Design review of a nanobody against TrkA

A methionine on the side of a helix sat at the center of this site, on the N-terminal RCK domain of the potassium uptake protein TrkA from Halomonas elongata. All structures and binding outcomes described here were predicted by a model, and none was measured in an experiment.

Target sequence: FRRVVIVGGGNIGERLAEHLEHSHQVKIVEHNLERCTQLSERLDRTVVLHGSATSKRLLEEENIEDCDIFCALTNDDEVNIMSSMLAKRMGAKKVLTLINNAAYVDLVQGGEIDIAI

Starting nanobody (VHH): EVQLVESGGGLVQPGGSLRLSCAASGFTFDLYWMSWVRQAPGKGLEWVATIDSDGSSKDYVDSVKGRFTISRDNAKKSLYLQMNSLRAEDTAVYYCARTLGLINLILYRGQGTLVTVSS

This is the structural model for those sequences.
Amino acid sequence: FRRVVIVGGGNIGERLAEHLEHSHQVKIVEHNLERCTQLSERLDRTVVLHGSATSKRLLEEENIEDCDIFCALTNDDEVNIMSSMLAKRMGAKKVLTLINNAAYVDLVQGGEIDIAI
Amino acid sequence: EVQLVESGGGLVQPGGSLRLSCAASGFTFDLYWMSWVRQAPGKGLEWVATIDSDGSSKDYVDSVKGRFTISRDNAKKSLYLQMNSLRAEDTAVYYCARTLGLINLILYRGQGTLVTVSS
């Protein structure tokens, strides 16, 4: 697997990008512009995208159908679930979704996405 | 605190038009899919329309296609429903909702605004 998209430029997302960016093609989607600037200064090869991962247009423009691994790693379970469902329907090969609130796991489990807690 | 406040309902004759508004606060509005759902007297909730986080994708229940238009203004944190060619069967309380729209799951909704279509 070579192409990785990470939703969320928080600590988990930044750390994962640091580990992968020299061996994989890594993109981070981050909503907060100030955080995007920080990530661009701290990361070497990772492409930082300012935008919403729940936008169908953004995901289509980034060719998510060619994505090998899509990781939704924000602290917002709703954003993680929705972006993962979109990515899966668009053809991302593997989708990993962080869910912090266990109540959401039961609501969405057995649906369209694989869930990681 | 998540707040959704609908307005713009009222009494209108068949064939008429109304525009519903929803003012959103307490969350980062432009990250979320939003929906309009309605409840006719004595019936359950019916999904009406859904719009993605930047308005690039919209979807409607078949009974309103071509008559209703969902839109949003993220700078104003507002959701809209333009309703044209109204029919008696459109009579309902209309709710603005924050949803997991791909599975039509309502996470938050407002108090609703009543639309009555009657001669």

Numbering is sequential along each chain and follows no antibody scheme. The central methionine, target M82, formed a hydrophobic patch with I81, M85 and L86, bordered by R89. The target also presented an acidic pair, D76 and E78, and a polar stretch from S52 to R57.

In the starting binder, Y32 and R98 met the acidic pair, CDR2 hydrogen-bonded along the polar stretch, and W33 joined L100, L102 and I103 of CDR3 on the hydrophobic patch. Each variant was made from the best design so far, called the template, and compared with it.

1. Predicted binding after T99V was probably worse than that of the template. Binder T99, in CDR3, only grazed target E78, and the valine had no lasting contact. Elsewhere, binder L102 left target M82 and R89, while binder W47 picked up target A116 and I117. Replacing a hydroxyl with a methyl may have shifted how the binder sat. The change was dropped.

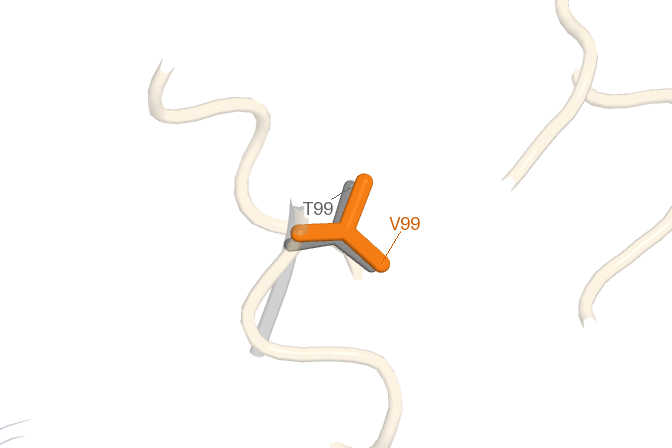
T99V, with the old side chain gray and the new one orange; target residues, blue in the close-ups, are too distant to appear here. Throughout, dashed lines are the polar contacts of just the one model drawn; the description keeps to bonds found in a majority of the models.

2. Judged against the template, D52A conferred greatly diminished binding in the model. Binder D52, in CDR2, had hydrogen-bonded to the backbone of target K56. An alanine side chain cannot do that, and the variant could not be placed reliably on the target, suggesting that the aspartate helped anchor the loop. D52 stayed.

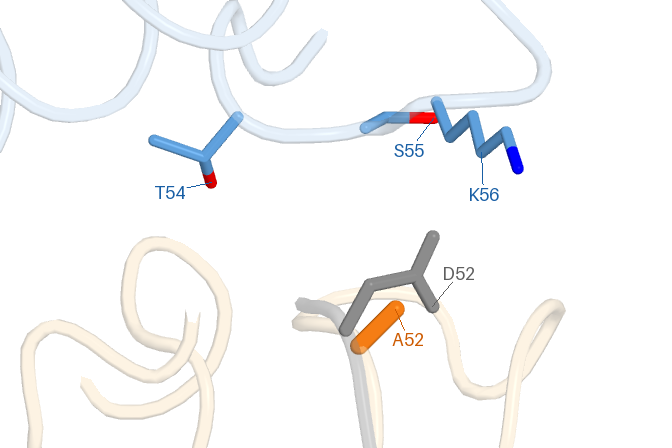
D52A beside target T54, S55 and K56.

3. Given W33S + D54Y + L107I, the model expected much weaker binding. Binder W33, in CDR1, had hydrogen-bonded to the backbone of target T54 and rested against K56, M82 and L86. Binder D54 had bonded to target S55, and the binder's L107 had touched target E78. No dependable binding position emerged. Losing the large indole ring was a plausible cause, but the changes were not separated, and all were discarded.

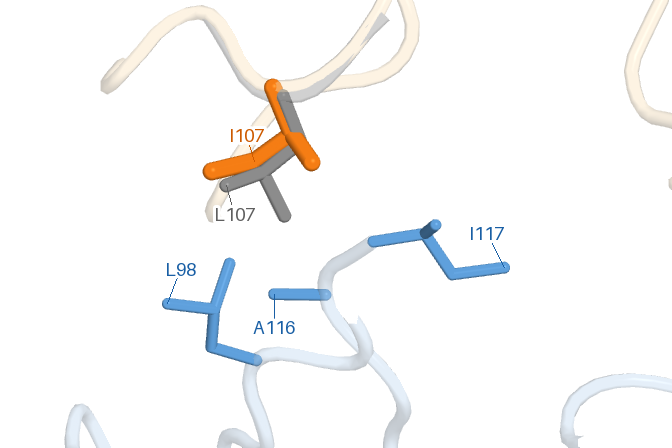
Binder L107I with target L98, A116 and I117, the old binder laid onto the new pose.

4. By the model's reckoning, Y32R + L100V + L105R was a stronger binder than the template. In CDR1, Y32 had hydrogen-bonded to target D76 and lain against D76, E78 and V79. Arginine formed salt bridges with D76 and E78, matching their negative charge. In CDR3, L100 had packed against target E78, I81 and M82, whereas the shorter valine only brushed target I81, M82 and L107. Binder R105 settled against target L107, which the leucine had scarcely reached. Charge pairing was a likely contributor, although this variant alone could not assign credit. It became the template.

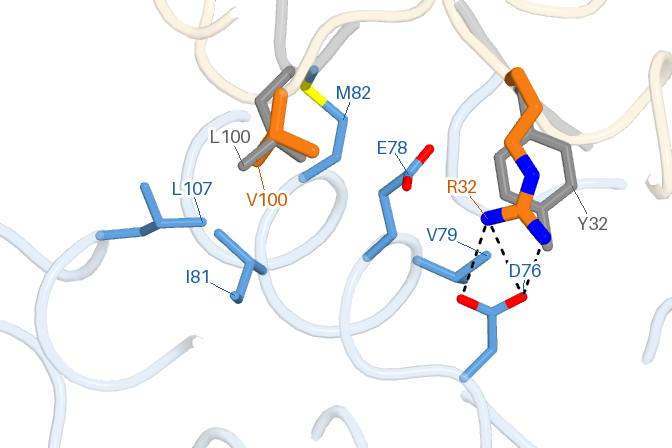
Y32R and L100V among target D76, E78, V79, I81, M82 and L107.

5. The thing to know about D52W + D54N + S57Y is that it sharply weakened the predicted interaction. In the template's CDR2, D52 bonded to the backbone of target K56, D54 bonded to target S55 and paired with R57, and S57 touched target K56. The variant had no reliable placement and was set aside. Adding bulky rings and removing negative charge probably suited this basic stretch poorly.

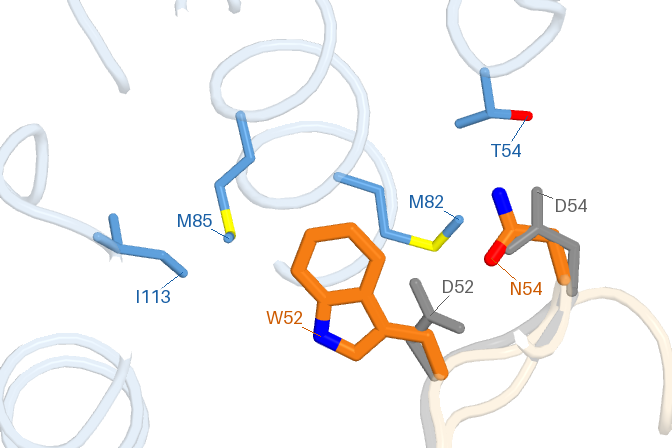
D52W and D54N with target T54, M82, M85 and I113, the old binder superimposed on the new pose.

6. For R32Y + S57D + R105L, the computed effect was strongly unfavorable. The binder gave up the arginine that paired with target D76 and E78 and the one that lay against target L107, and took on an acid beside target K56. The model found no convincing arrangement, so there were no new contacts from which to divide the blame. The template stood.

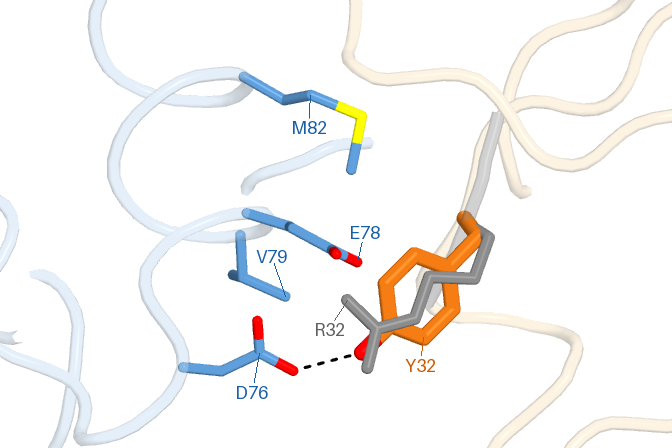
R32Y near target D76, E78, V79 and M82.

7. Modelled binding after S57D alone was on par with that of the template. The aspartate kept the serine's packing against target K56 and added a salt bridge to it, and binder R105 gained one with target D106. Exposed ion pairs often barely repay the cost of shedding water, which may explain the result. It also pointed to the lost arginines as the trouble in variant 6. S57D was not carried forward.

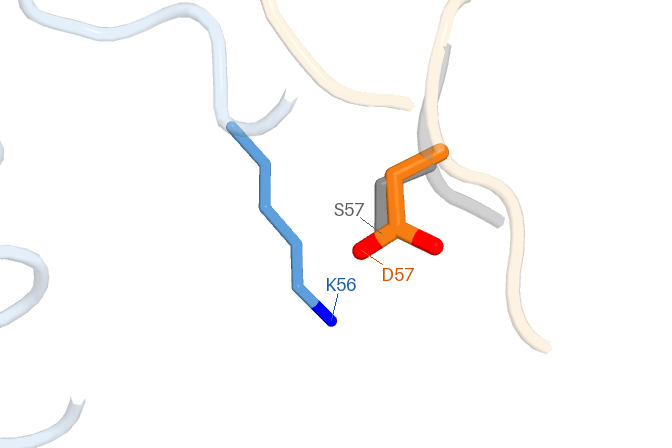
S57D next to target K56.

8. Compared with the template, R32H gave far poorer predicted binding. Histidine still touched target E78, but the salt bridges to D76 and E78 became hydrogen bonds. Binder S56 also let go of target R57, and binder L102 of target L86, despite some new packing elsewhere. Histidine is shorter and mostly uncharged, so hydrogen bonding apparently could not replace arginine's charge and reach. R32 was retained.

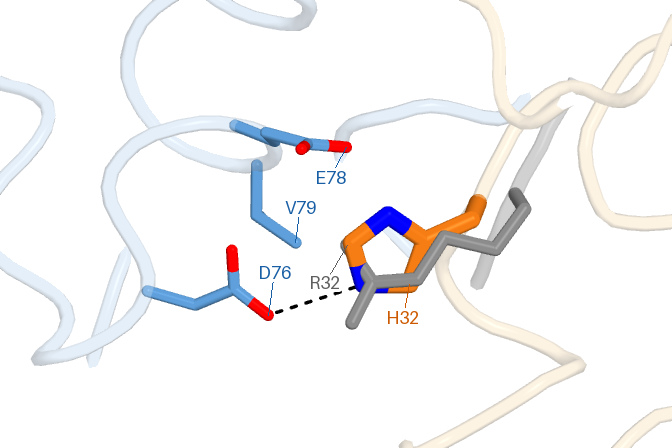
R32H facing target D76, E78 and V79.

9. Given I103S + N104F, the model expected improved binding. Neither CDR3 position held a steady contact with the target in the template or the variant, and the only contact difference elsewhere was that binder L102 lost target L86. The contacts did not explain the gain, though an effect on loop shape was possible. Both changes entered the template.

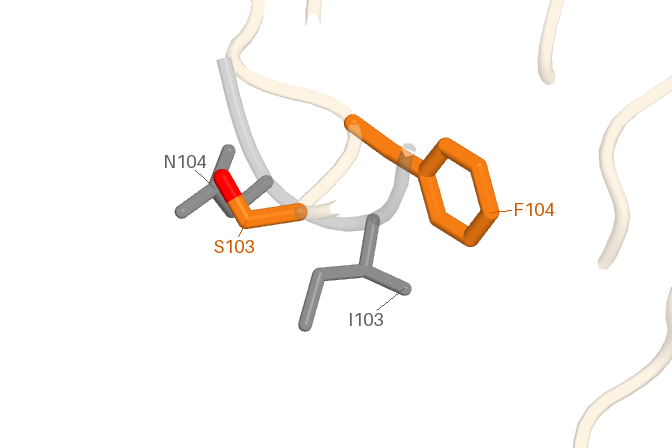
I103S and N104F, with no target residue near enough to draw.

10. By the model's estimate, S56D + L102G + L107G was a far weaker binder than the template. Binder S56 had touched target R57 and bonded to its backbone. In CDR3, L102 had covered target M82, M85 and R89, and L107 had met target E78 and Y104. The variant could not be positioned with confidence and was dropped. The glycines removed packing surface and may have loosened the loop, but no single change could be blamed.

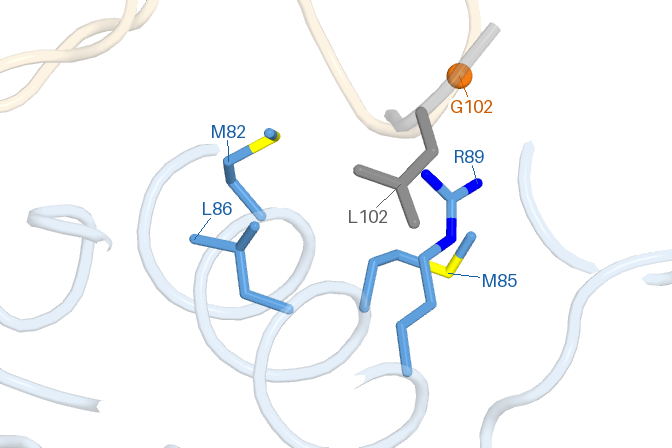
L102G opposite target M82, M85, L86 and R89.

11. The point about L102A is that it left the predicted interaction about where it was. The leucine's packing against target M82, M85 and R89 gave way to an alanine contact with target E112. Meanwhile binder W33 reached target M85, and CDR2 added contacts with target S55 and K56, which may have compensated. A large side chain at binder position 102 thus appeared dispensable. The template kept leucine.

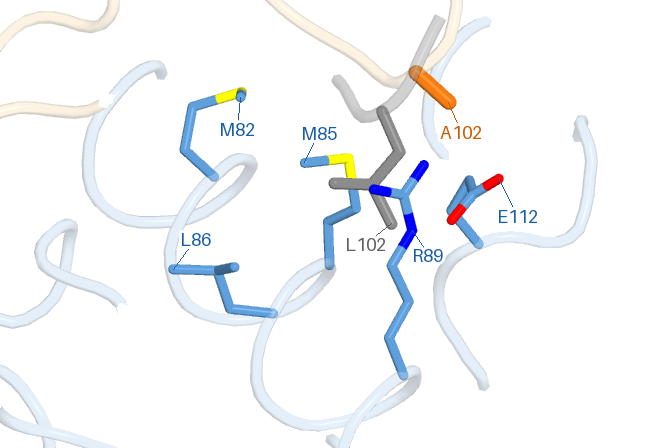
L102A with target M82, M85, L86, R89 and E112.

12. For R32H + R105L, the predicted effect on binding was highly unfavorable. Binder R32 had paired with target D76 and E78, and binder R105 had leaned on target L107. Without them, no trustworthy complex emerged. R32H had already been very costly alone, so this said little about position 105. Neither change was kept.

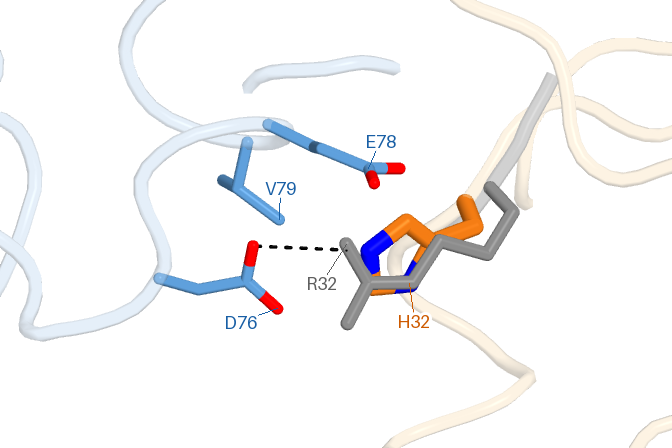
R32H alongside target D76, E78 and V79.

13. Predicted binding after L102F was slightly better than that of the template. Phenylalanine kept the leucine's contacts with target M82, M85 and R89 and extended to L86, while binder V100 gained packing against target L107. The ring probably covered the hydrophobic patch more fully. The small gain fitted the tolerance of alanine, suggesting that side-chain size here mattered only modestly. L102F joined the template.

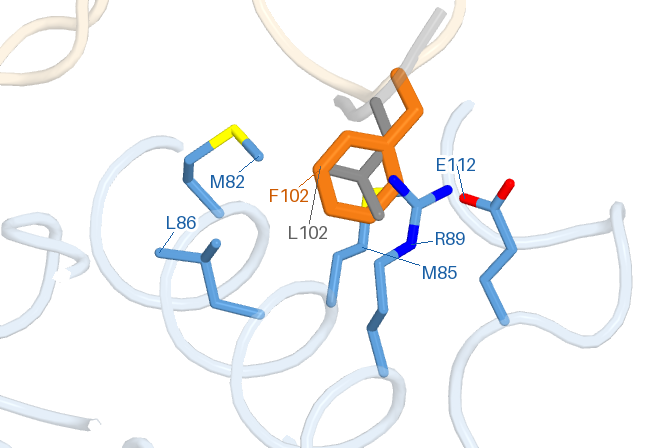
L102F among target M82, M85, L86, R89 and E112.

14. Judged against the template, V100L + F102P greatly reduced computed binding. Valine had touched target M82 and L107, and leucine added target E78, I81 and Y104. Proline kept only target M85 from the phenylalanine's contacts, and binder L31 lost target V79. Since alanine had been tolerated at 102, proline's constraint on the backbone or crowding by the leucine seemed likelier causes than loss of the ring alone. Both changes were rejected.

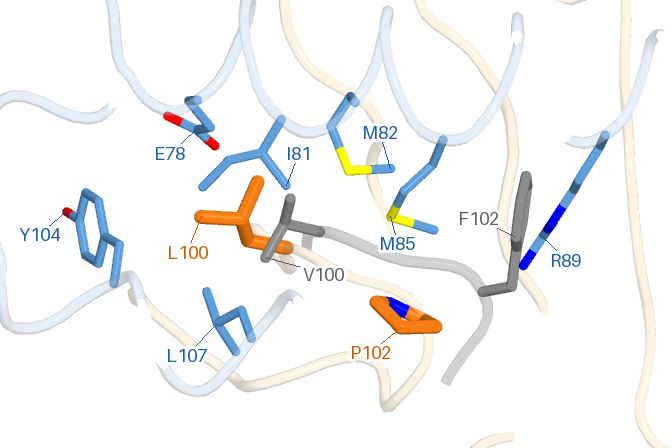
V100L and F102P with target E78, I81, M82, M85, R89, Y104 and L107.

15. With D30Y + F102D, the model expected diminished binding. Binder D30, in CDR1, had only skimmed target S52, whereas tyrosine packed against target H31 and hydrogen-bonded to it. Aspartate at 102 kept target M85 and formed a salt bridge with R89, but lost M82 and L86. Placing a charge on a hydrophobic surface may have cost more than the new bonds returned, although D30Y could have contributed. The template was unchanged.

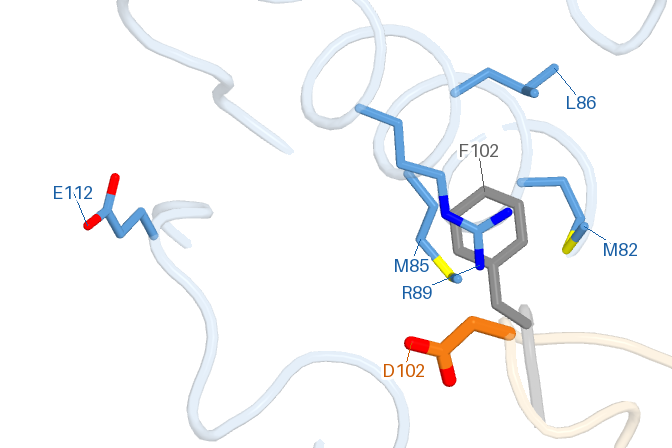
F102D beside target M82, M85, L86, R89 and E112.

16. By the model's reckoning, D30S + S53L + F102D was a weaker binder than the template. Serine at 30 lost the faint contact with target S52. In CDR2, S53 had hydrogen-bonded to target S52, T54 and the backbone of T54 and S55, while leucine merely packed against T54 and S55. Binder L31 also lost its hold on target H31, T54 and V79. Binder D102 again paired with target R89, but lay near the like charge of target E112. Lost hydrogen bonds and repulsion were both plausible causes, and none of the changes was kept.

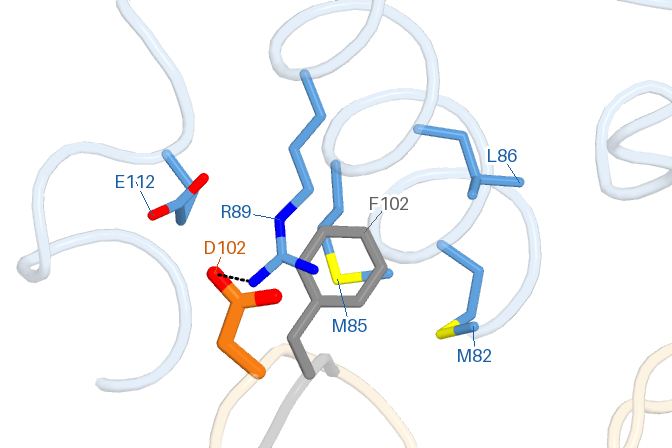
F102D in this variant, with target M82, M85, L86, R89 and E112.

17. The thing to know about R32Y alone is that it greatly weakened the modelled interaction. Tyrosine hydrogen-bonded to target D76 and packed against D76, E78 and V79, as it had at the start, but the salt bridges were gone. New contacts from binder D30 and W33 did not make up the difference. Together with R32H, this suggested that the acidic pair favored a positive charge over a largely neutral ring. R32 stayed.

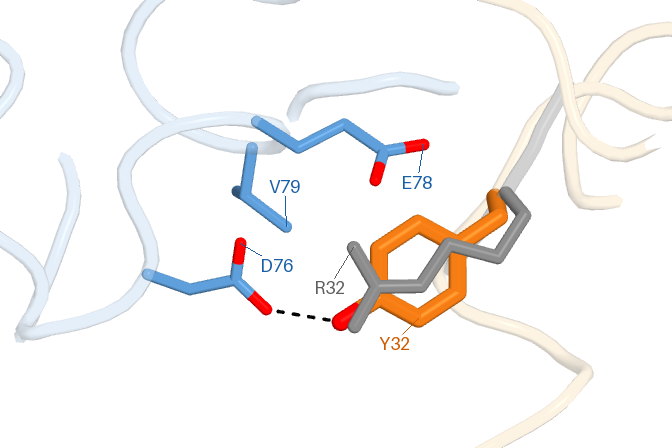
R32Y against target D76, E78 and V79.

The best design overall was variant 13, carrying Y32R + L100V + L102F + I103S + N104F + L105R. It was predicted to bind far better than the starting nanobody, and its interface was modelled with confidence.

Final sequence: EVQLVESGGGLVQPGGSLRLSCAASGFTFDLRWMSWVRQAPGKGLEWVATIDSDGSSKDYVDSVKGRFTISRDNAKKSLYLQMNSLRAEDTAVYYCARTVGFSFRILYRGQGTLVTVSS

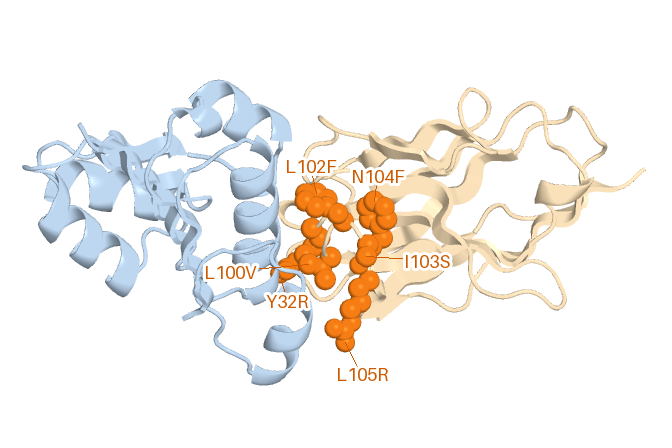
The whole final complex, with the target pale blue, the binder pale orange and the side chains that differ from the start as orange spheres.

The predictions favored, most clearly, a long, positively charged side chain facing target D76 and E78. Arginine at binder position 32 supplied it, with binder R98 also pairing with E78. Histidine and tyrosine were both very poor substitutes.

Along target S52 to R57, they favored small hydrogen-bonding side chains in CDR2. Binder D52 was important on its own, while S53, D54 and S56 were changed only in combinations, all unfavorable. The same caution applied to binder W33, whose ring linked this stretch to the hydrophobic patch. An added salt bridge from binder position 57 brought no predicted benefit.

Over target M82, M85 and L86, they favored a nonpolar residue at binder position 102, with phenylalanine slightly ahead of leucine, and alanine about equal to leucine. Binder V100, S103, F104 and R105 belonged to the best design, but their separate contributions remained unknown. The predictions argued against removing binder R32 or D52 and, on the weaker evidence of combined changes, against bulky residues in CDR2 or glycine, proline and aspartate at binder position 102.